Designing a minibinder against an AraC family regulator

The target was an AraC family transcriptional regulator from Pseudoprevotella muciniphila, possibly a single domain of it.

Target sequence: MKIGLRLFYAEKLFLAERYLGTIIRQTSGVTAKEWIDRSILSRIKVDLRHTTKTVAQISEEMNFPNPSFFNKYFKRLTGTTPLHFRTSKD

Starting binder: MSEENLSPSDKAMLEFWRRSPSPKEAILELIKIIAPKIGKASPELQERFLIYVTYFLELQEAEGSEYSEEDRFSLFKSLWRLYEEVKSQ

This is the structural model for those sequences.
Amino acid sequence: MKIGLRLFYAEKLFLAERYLGTIIRQTSGVTAKEWIDRSILSRIKVDLRHTTKTVAQISEEMNFPNPSFFNKYFKRLTGTTPLHFRTSKD
Amino acid sequence: MSEENLSPSDKAMLEFWRRSPSPKEAILELIKIIAPKIGKASPELQERFLIYVTYFLELQEAEGSEYSEEDRFSLFKSLWRLYEEVKSQ
């Protein structure tokens, strides 16, 4: 569970300078965002399928600005809502 | 009425938000203020900053129609609280 977060820390320090420079220039930041999005979504999906955490709890733990932002983020990137994903059997 | 009871930090936050030409510019300028300071902050604050920057890029990719101004203000406020924590270290 925490292995992905520890790996995220190590890579985050390396990416911080490039990511910020990319944001300022608004160029290849999409590639870095895509990698971070995959990490965020992977953790959310685990929590939705393998814990009883509420949407509000997951939103807070993943530092979403509010639950509405979390719902929109998850739906835009996965095509479905967090609740539907939780109750879906593939 | 609620303005009279705001903390000095909350007043400064709202002034910053109000003075900016747009929600995008307010968030971006705050990111630019935090960025040179984040390298000396704790790993947990560094991770939160990277995550908030990722959410700022999300707002740009979504082209605005899904996200409300309240969603943008919430991200700005999250960054402002991070800024307070970075300054207190």

All structures and outcomes here were computed rather than measured, so real binding may differ.

The first mutant combined Gln46Leu, Glu58Gln and Glu61Ile in the binder's third helix. Gln46 grazed target Leu13, while both glutamates formed salt bridges with target Lys33 and Arg76. The variant was predicted to be a much weaker binder than the start, which remained the running best. Leu46 rested against target Leu13, and Gln58 and Ile61 still reached target Lys33, but neither could pair with its charge. Losing the acids beside this basic patch was the likely cost, even though binder Glu66 picked up a salt bridge to target Arg76.

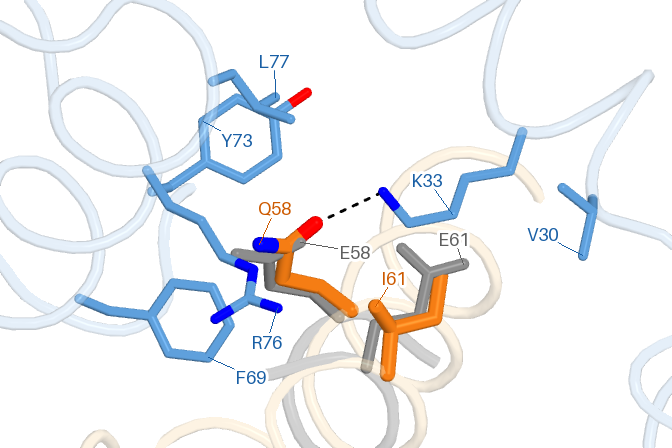
Glu58Gln and Glu61Ile, with old side chains in gray, new ones in orange and target residues, including Lys33, Tyr73 and Arg76, in blue. Only one of the repeated predictions is pictured each time, with dashes for its possible hydrogen bonds; the text goes by what most predictions agree on, which may be fewer bonds.

Next came Tyr55Phe in helix 3 and Glu66Phe in the following loop. Tyr55 lay against target Ile40, Phe64, Pro65, Phe69 and Tyr73 and hydrogen bonded to the target's Met62 backbone, while Glu66 bonded through its own backbone to target Lys72. The verdict was a predicted gain, and both changes were carried forward. Phe55 gave up target Ile40 and Met62 but stayed in the aromatic cluster, and Phe66 lay along target Lys72 and Arg76. The ring at 55 apparently sufficed without its hydroxyl, and the new ring may have covered those long basic side chains, though neither change was tested alone.

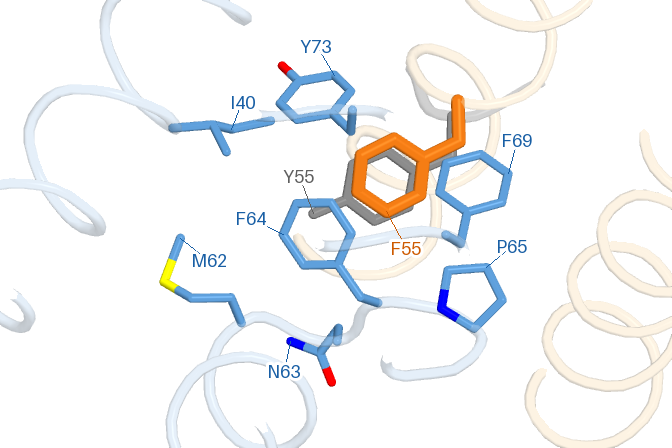
Tyr55Phe among target Met62, Phe64, Pro65, Phe69 and Tyr73.

Pro43Trp, Glu61Gln and Tyr67Phe followed. In helix 3, Pro43 touched target Tyr9 and Glu61 paired with target Lys33 and Arg76, while the loop's Tyr67 leaned on target Phe69 and Lys72. When these changes entered the running best, predicted binding declined, so they were dropped. Trp43 met target Ala10, Phe67 kept the same neighbors, and Gln61 replaced the salt bridges with hydrogen bonds. As in the first mutant, the missing charge at 61 was a plausible cause.

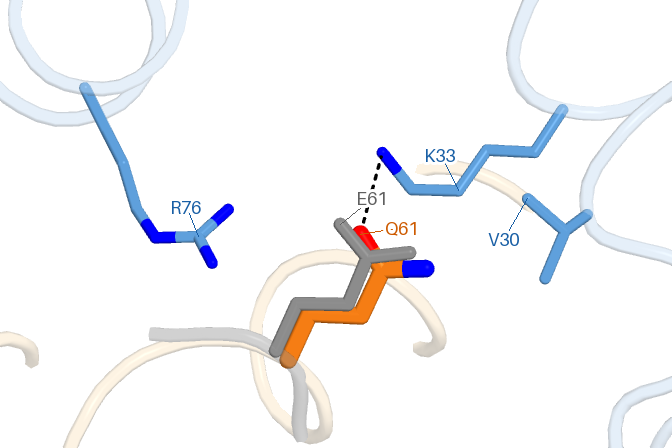
Glu61Gln beside target Val30, Lys33 and Arg76.

Leu50Phe and Thr54Trp changed adjacent turns of helix 3. Leu50 sat against target Ala16, Tyr19 and Ile36, and Thr54 touched target Lys33 and Ile36 while hydrogen bonding to target Tyr19. Grafting the pair onto the running best greatly loosened its predicted grip, and neither was kept. No reliable bound arrangement emerged, so the new contacts were unknown. The larger rings may simply not have fitted where the helix lay close to the target.

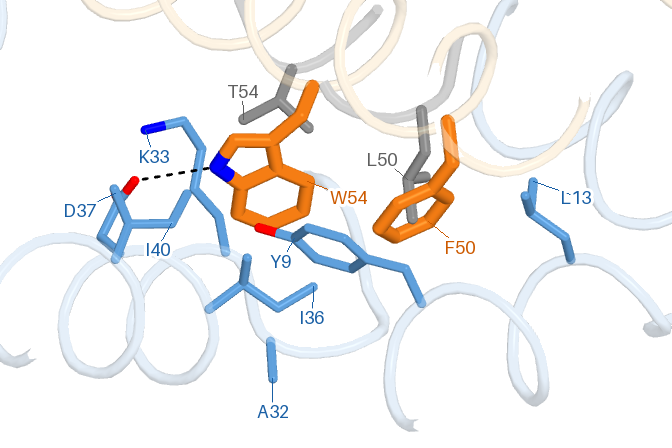
Leu50Phe and Thr54Trp with target Tyr9, Leu13, Lys33, Ile36 and Ile40.

Another mutant carried Ile51Gln and Leu57Gln in helix 3 and Ser74Ala in helix 4. Ile51 only brushed target Met62 and Asn63, Leu57 contacted target Tyr19, Ile23 and Lys33, and Ser74 sat on target Pro65 and Asn66, hydrogen bonding to the latter. This variant was predicted to be the stronger binder and became the running best. Gln51 reached target Ile40 and hydrogen bonded to the backbone of target Met62 and Asn63, and binder Tyr52 also bonded to that Asn63 backbone. Gln57 and Ala74 kept their neighbors, minus the serine's bond. An amide satisfying exposed target backbone was the most visible explanation, but its share could not be separated from the others.

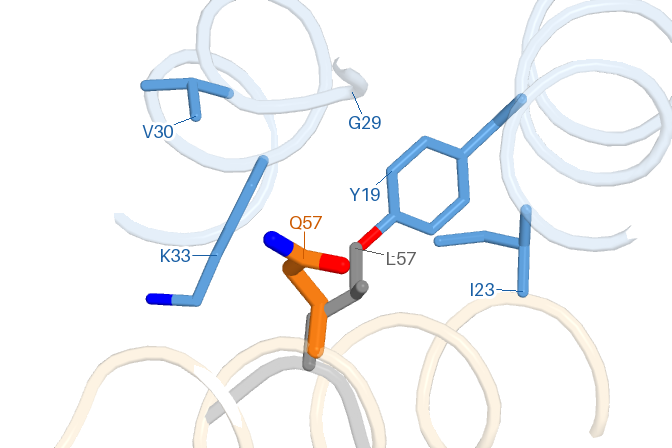
Leu57Gln near target Tyr19, Ile23 and Lys33.

Leu28Gln, Glu47Leu and Asp71Asn fell in helices 2, 3 and 4. Leu28 skimmed target Ile23, Glu47 formed salt bridges with target Lys12 and Arg43, and Asp71 paired with target Lys72 and hydrogen bonded to target Ser68. The predicted verdict was neutral, and the running best stood. Gln28 made no lasting contact, Leu47 found target Ala10 and Leu13, and Asn71 hydrogen bonded to target Ser68 and Lys72. Either these salt bridges mattered little or the new contacts made up for them.

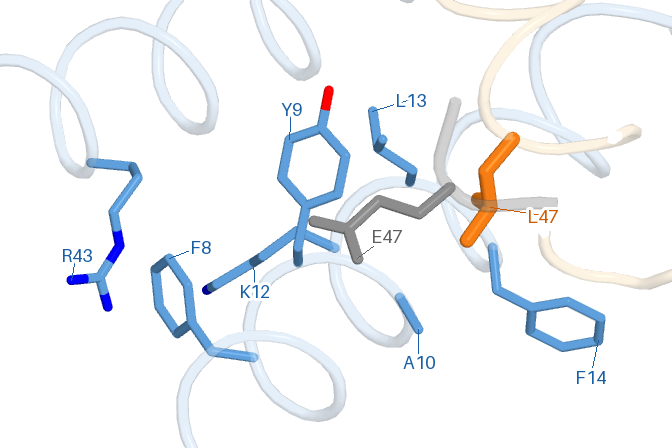
Glu47Leu with target Ala10, Lys12, Leu13 and Arg43.

Gln46Tyr, Thr54Trp and Tyr67Met were tried together. Gln46 rested on target Leu13, Thr54 on target Ile36, and Tyr67 on target Phe69 and Lys72. With these introduced, predicted binding fell steeply, and they were discarded. The binder could not be placed with confidence. Both mutants with Trp54 had ended this way, suggesting too little room there, although each carried other changes.

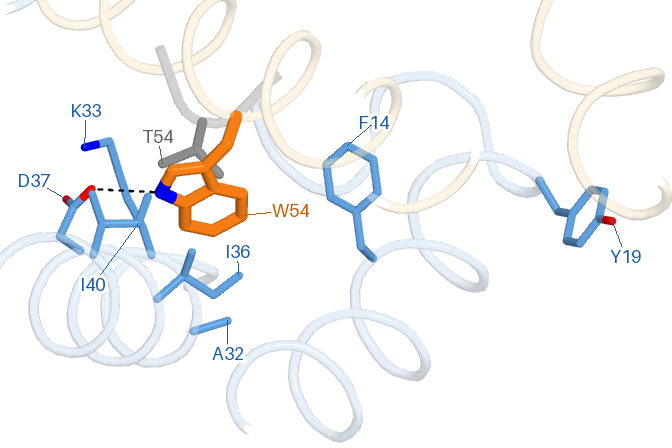
Thr54Trp with target Tyr19, Lys33, Ile36 and Asp37.

Gln57Leu, Phe66Glu and Ala74Ser restored starting residues. Gln57 had been touching target Tyr19, Ile23 and Lys33, Phe66 target Lys72 and Arg76, and Ala74 target Pro65 and Asn66. Putting the originals back loosened the modelled grip, so the running best was retained. Leu57 had the same neighbors, Ser74 regained its bond to target Asn66, and Glu66 touched target Arg76 but held target Lys72 only by a backbone hydrogen bond. Binder Tyr52 also lost its bond to target Asn63. Removing the ring at 66 may have cost more than the restored polar contacts returned.

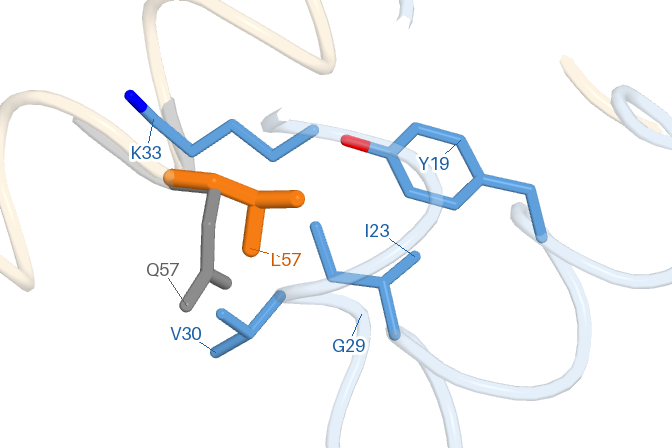
Gln57Leu near target Tyr19, Ile23 and Lys33.

Arg48Asn and Phe66His came next. Arg48, in helix 3, lay against target Asn63, and Phe66 covered target Lys72 and Arg76. The resulting variant was predicted to be the weaker binder and was set aside. Asn48 hydrogen bonded to target Asn63, and His66 kept the ring's neighbors while bonding to the target's Lys72 backbone. Elsewhere, binder Glu47 lost its salt bridge to target Arg43, and binder Val53 left target Tyr19. Those losses could explain the result, as could a preference for a nonpolar ring at 66.

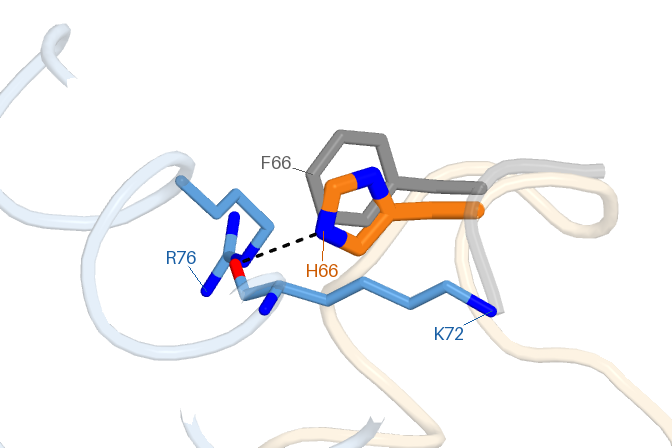
Phe66His beside target Lys72 and Arg76.

Glu44Val and Phe55Lys both lay in helix 3. Glu44 hardly reached target Asn63, whereas Phe55 nestled among target Phe64, Pro65, Phe69 and Tyr73. The verdict was a large predicted loss, and neither change survived. There was no dependable complex to inspect, but burying a charged lysine in that hydrophobic cluster was the likelier problem.

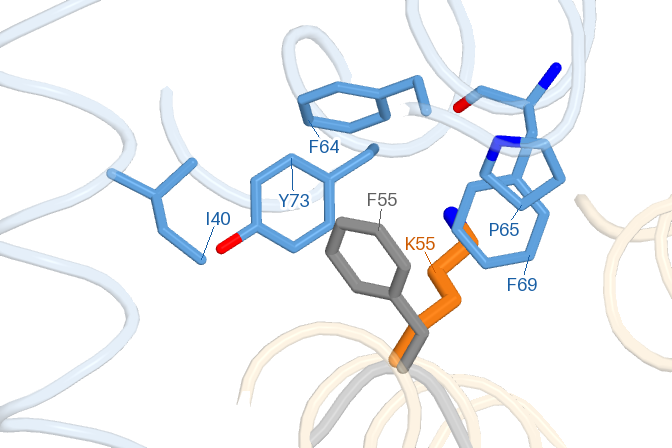
Phe55Lys, laid onto the earlier design's pose, with target Phe64, Pro65, Phe69 and Tyr73.

Arg48Tyr and Phe55Tyr replaced the arginine on target Asn63 and the phenylalanine in that same cluster. When they were introduced, computed binding declined, and they were not kept. Tyr48 still touched target Asn63, and Tyr55 bonded to the target's Met62 backbone. Binder Gln51, however, lost its hold on target Ile40, Met62 and Asn63. The hydroxyl at 55 may have competed with the glutamine for the same stretch of backbone.

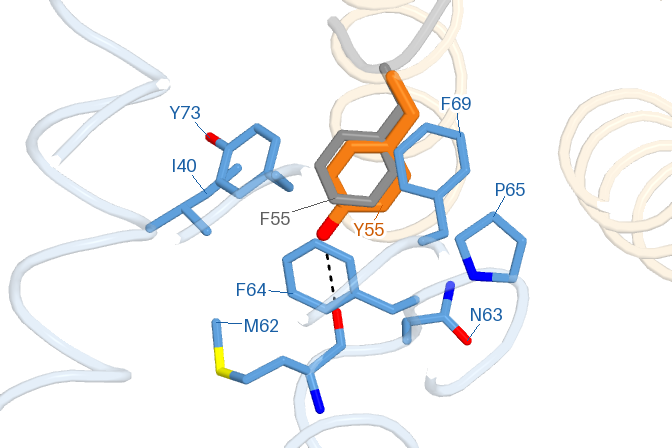
Phe55Tyr with target Ile40, Met62, Asn63 and Phe64.

Phe55Thr was then paired with Leu75Gln in helix 4. Phe55 filled the target's aromatic cluster, and Leu75 leaned on target Pro65 at its edge. Grafting these on sharply loosened the predicted grip, leaving the running best in place. No trustworthy binding position was found. A short side chain at 55 and a polar one at 75 probably removed too much hydrophobic cover around target Pro65.

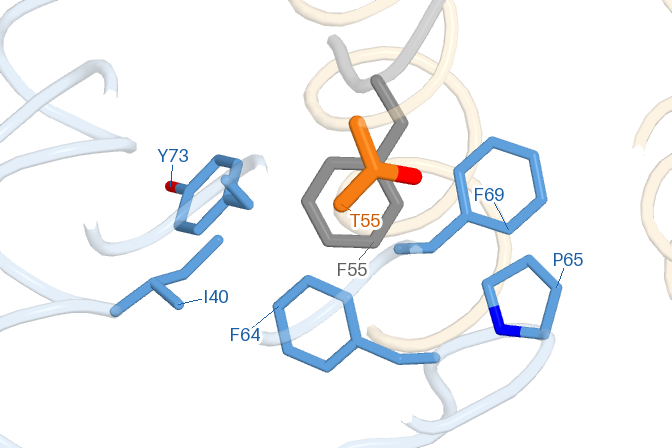
Phe55Thr with target Phe64, Pro65, Phe69 and Tyr73.

Pro43Glu and Gln60Glu in helix 3 came with Arg72Lys in helix 4. Pro43 touched target Tyr9, and the other two had no persistent target contact. This variant was predicted to bind more strongly and became the running best. None of the new residues engaged the target steadily. Binder Leu50 traded target Ala16 for Tyr9, binder Phe49 left target Leu20, and binder Glu47 lost its salt bridge to target Arg43. The contacts did not explain the gain.

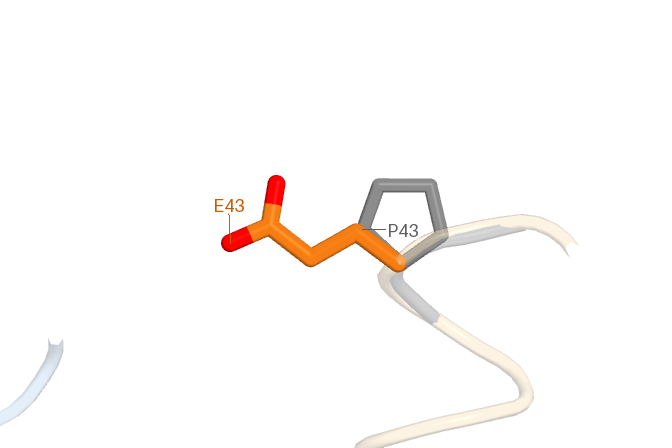
Pro43Glu, with the old binder laid onto the new pose and no target residue near enough to draw.

Gln51Ile, Phe55Asp and Glu70Asn formed another mutant. Gln51 touched target Ile40 and held the backbone of target Met62 and Asn63, Phe55 occupied the aromatic cluster, and Glu70 in helix 4 grazed target Asn66. The verdict was a heavy predicted loss, and the changes were dropped. The binder shifted, with Ile51 touching target Tyr9 and Asn63 without hydrogen bonds, Asp55 keeping only target Pro65 and Phe69, and Asn70 staying marginal. Charge in the hydrophobic site and the lost backbone bonds probably both contributed.

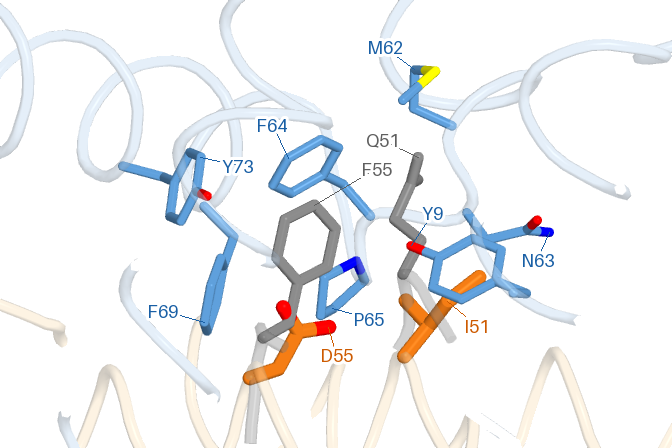
Phe55Asp and Gln51Ile with target Tyr9, Asn63, Pro65 and Phe69.

Ile38Val, Phe56Tyr and Asp71Ser spanned helices 2 to 4. Only Asp71 had steady partners, a hydrogen bond to target Ser68 and a salt bridge to target Lys72. Once the changes were introduced, predicted binding weakened, and they were left behind. Val38 just reached target Leu13, Tyr56 stayed off the target, and Ser71 turned to target Asn66 and Phe69. Since the Asn71 mutant had held steady, reaching target Ser68 and Lys72 may have mattered more than the charge itself.

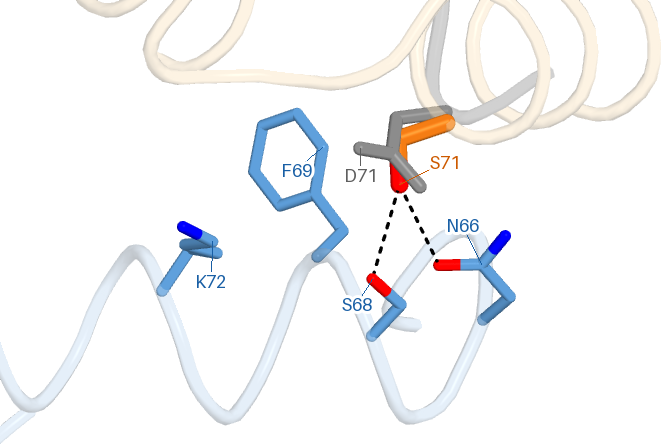
Asp71Ser among target Asn66, Ser68, Phe69 and Lys72.

Phe49Met in helix 3 was combined with Leu75Trp and Ser78Asp in helix 4. Phe49 by then had no regular target partner, Leu75 rested on target Pro65, and Ser78 skimmed that proline. Adding these greatly loosened the modelled grip, so none was adopted. The complex was too uncertain to read, but extra bulk and a new charge beside the proline could each have disturbed a close nonpolar fit.

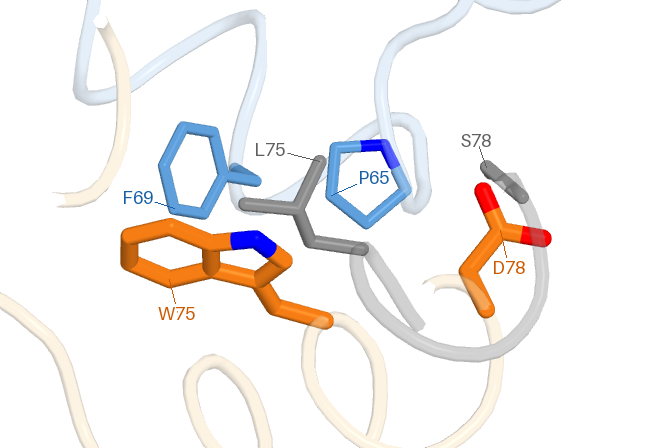
Leu75Trp and Ser78Asp near target Pro65 and Phe69.

Phe55Tyr and Glu58Met changed neighboring turns of helix 3. Phe55 sat in the aromatic cluster, and Glu58 lay on target Tyr73 while forming salt bridges with target Lys33 and Arg76. The variant was predicted to be a far weaker binder and was not kept. Met58 touched target Tyr73, Arg76 and Leu77 but offered no charge. Tyr55 again bonded to the target's Met62 backbone as binder Gln51 let go of it. The drop exceeded that of the earlier Phe55Tyr mutant, suggesting that the lost salt bridges added to the cost.

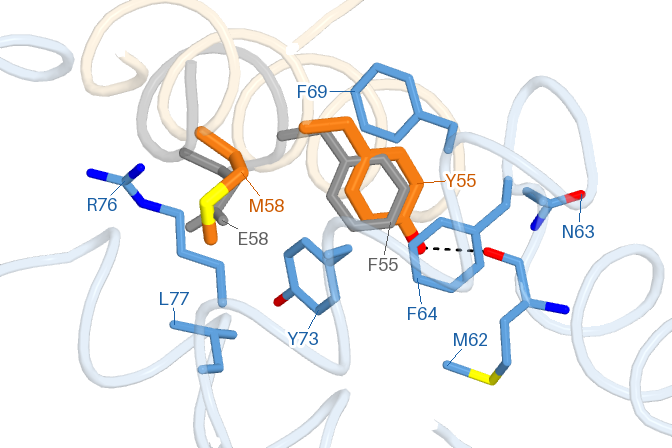
Phe55Tyr and Glu58Met with target Met62, Phe64, Tyr73, Arg76 and Leu77.

The overall best design carried Pro43Glu, Ile51Gln, Tyr55Phe, Leu57Gln, Gln60Glu, Glu66Phe, Arg72Lys and Ser74Ala. It was predicted to bind far better than the start, with a confidently modelled interface.

Final binder: MSEENLSPSDKAMLEFWRRSPSPKEAILELIKIIAPKIGKASEELQERFLQYVTFFQELEEAEGSFYSEEDKFALFKSLWRLYEEVKSQ

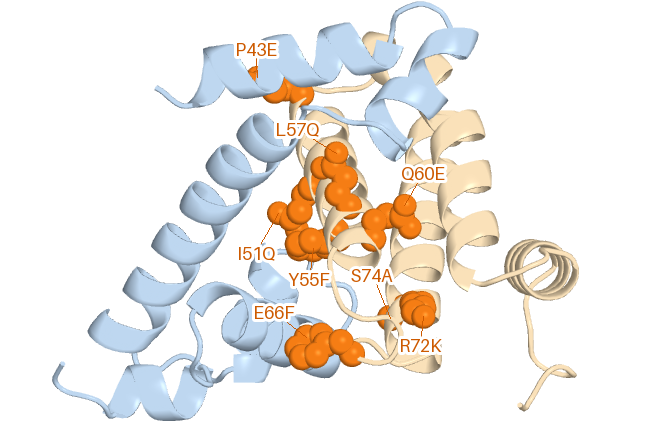
The whole final complex, with the target in pale blue, the binder in pale orange and side chains that differ from the start as orange spheres.

Taken together, the predictions favored a hydrophobic center with well-matched polar residues around it, though every position was judged alongside other changes. The center wanted phenylalanine at binder position 55, against target Phe64, Pro65, Phe69 and Tyr73, with leucine at 75 covering that proline. Beside it, the favored designs had glutamine at 51 bonding to the backbone of target Met62 and Asn63, and glutamates at 58 and 61 pairing with target Lys33 and Arg76. They also had aromatic loop residues at 66 and 67 over target Phe69, Lys72 and Arg76, an aspartate or similar polar group at 71 reaching target Ser68 and Lys72, and modest side chains at 50 and 54 against target Ile36.

The predictions disfavored binders with charged or small residues at 55, tyrosine there alongside Gln51, neutral replacements at 58 or 61, bulky rings at 50 and 54, or a polar or oversized residue at 75.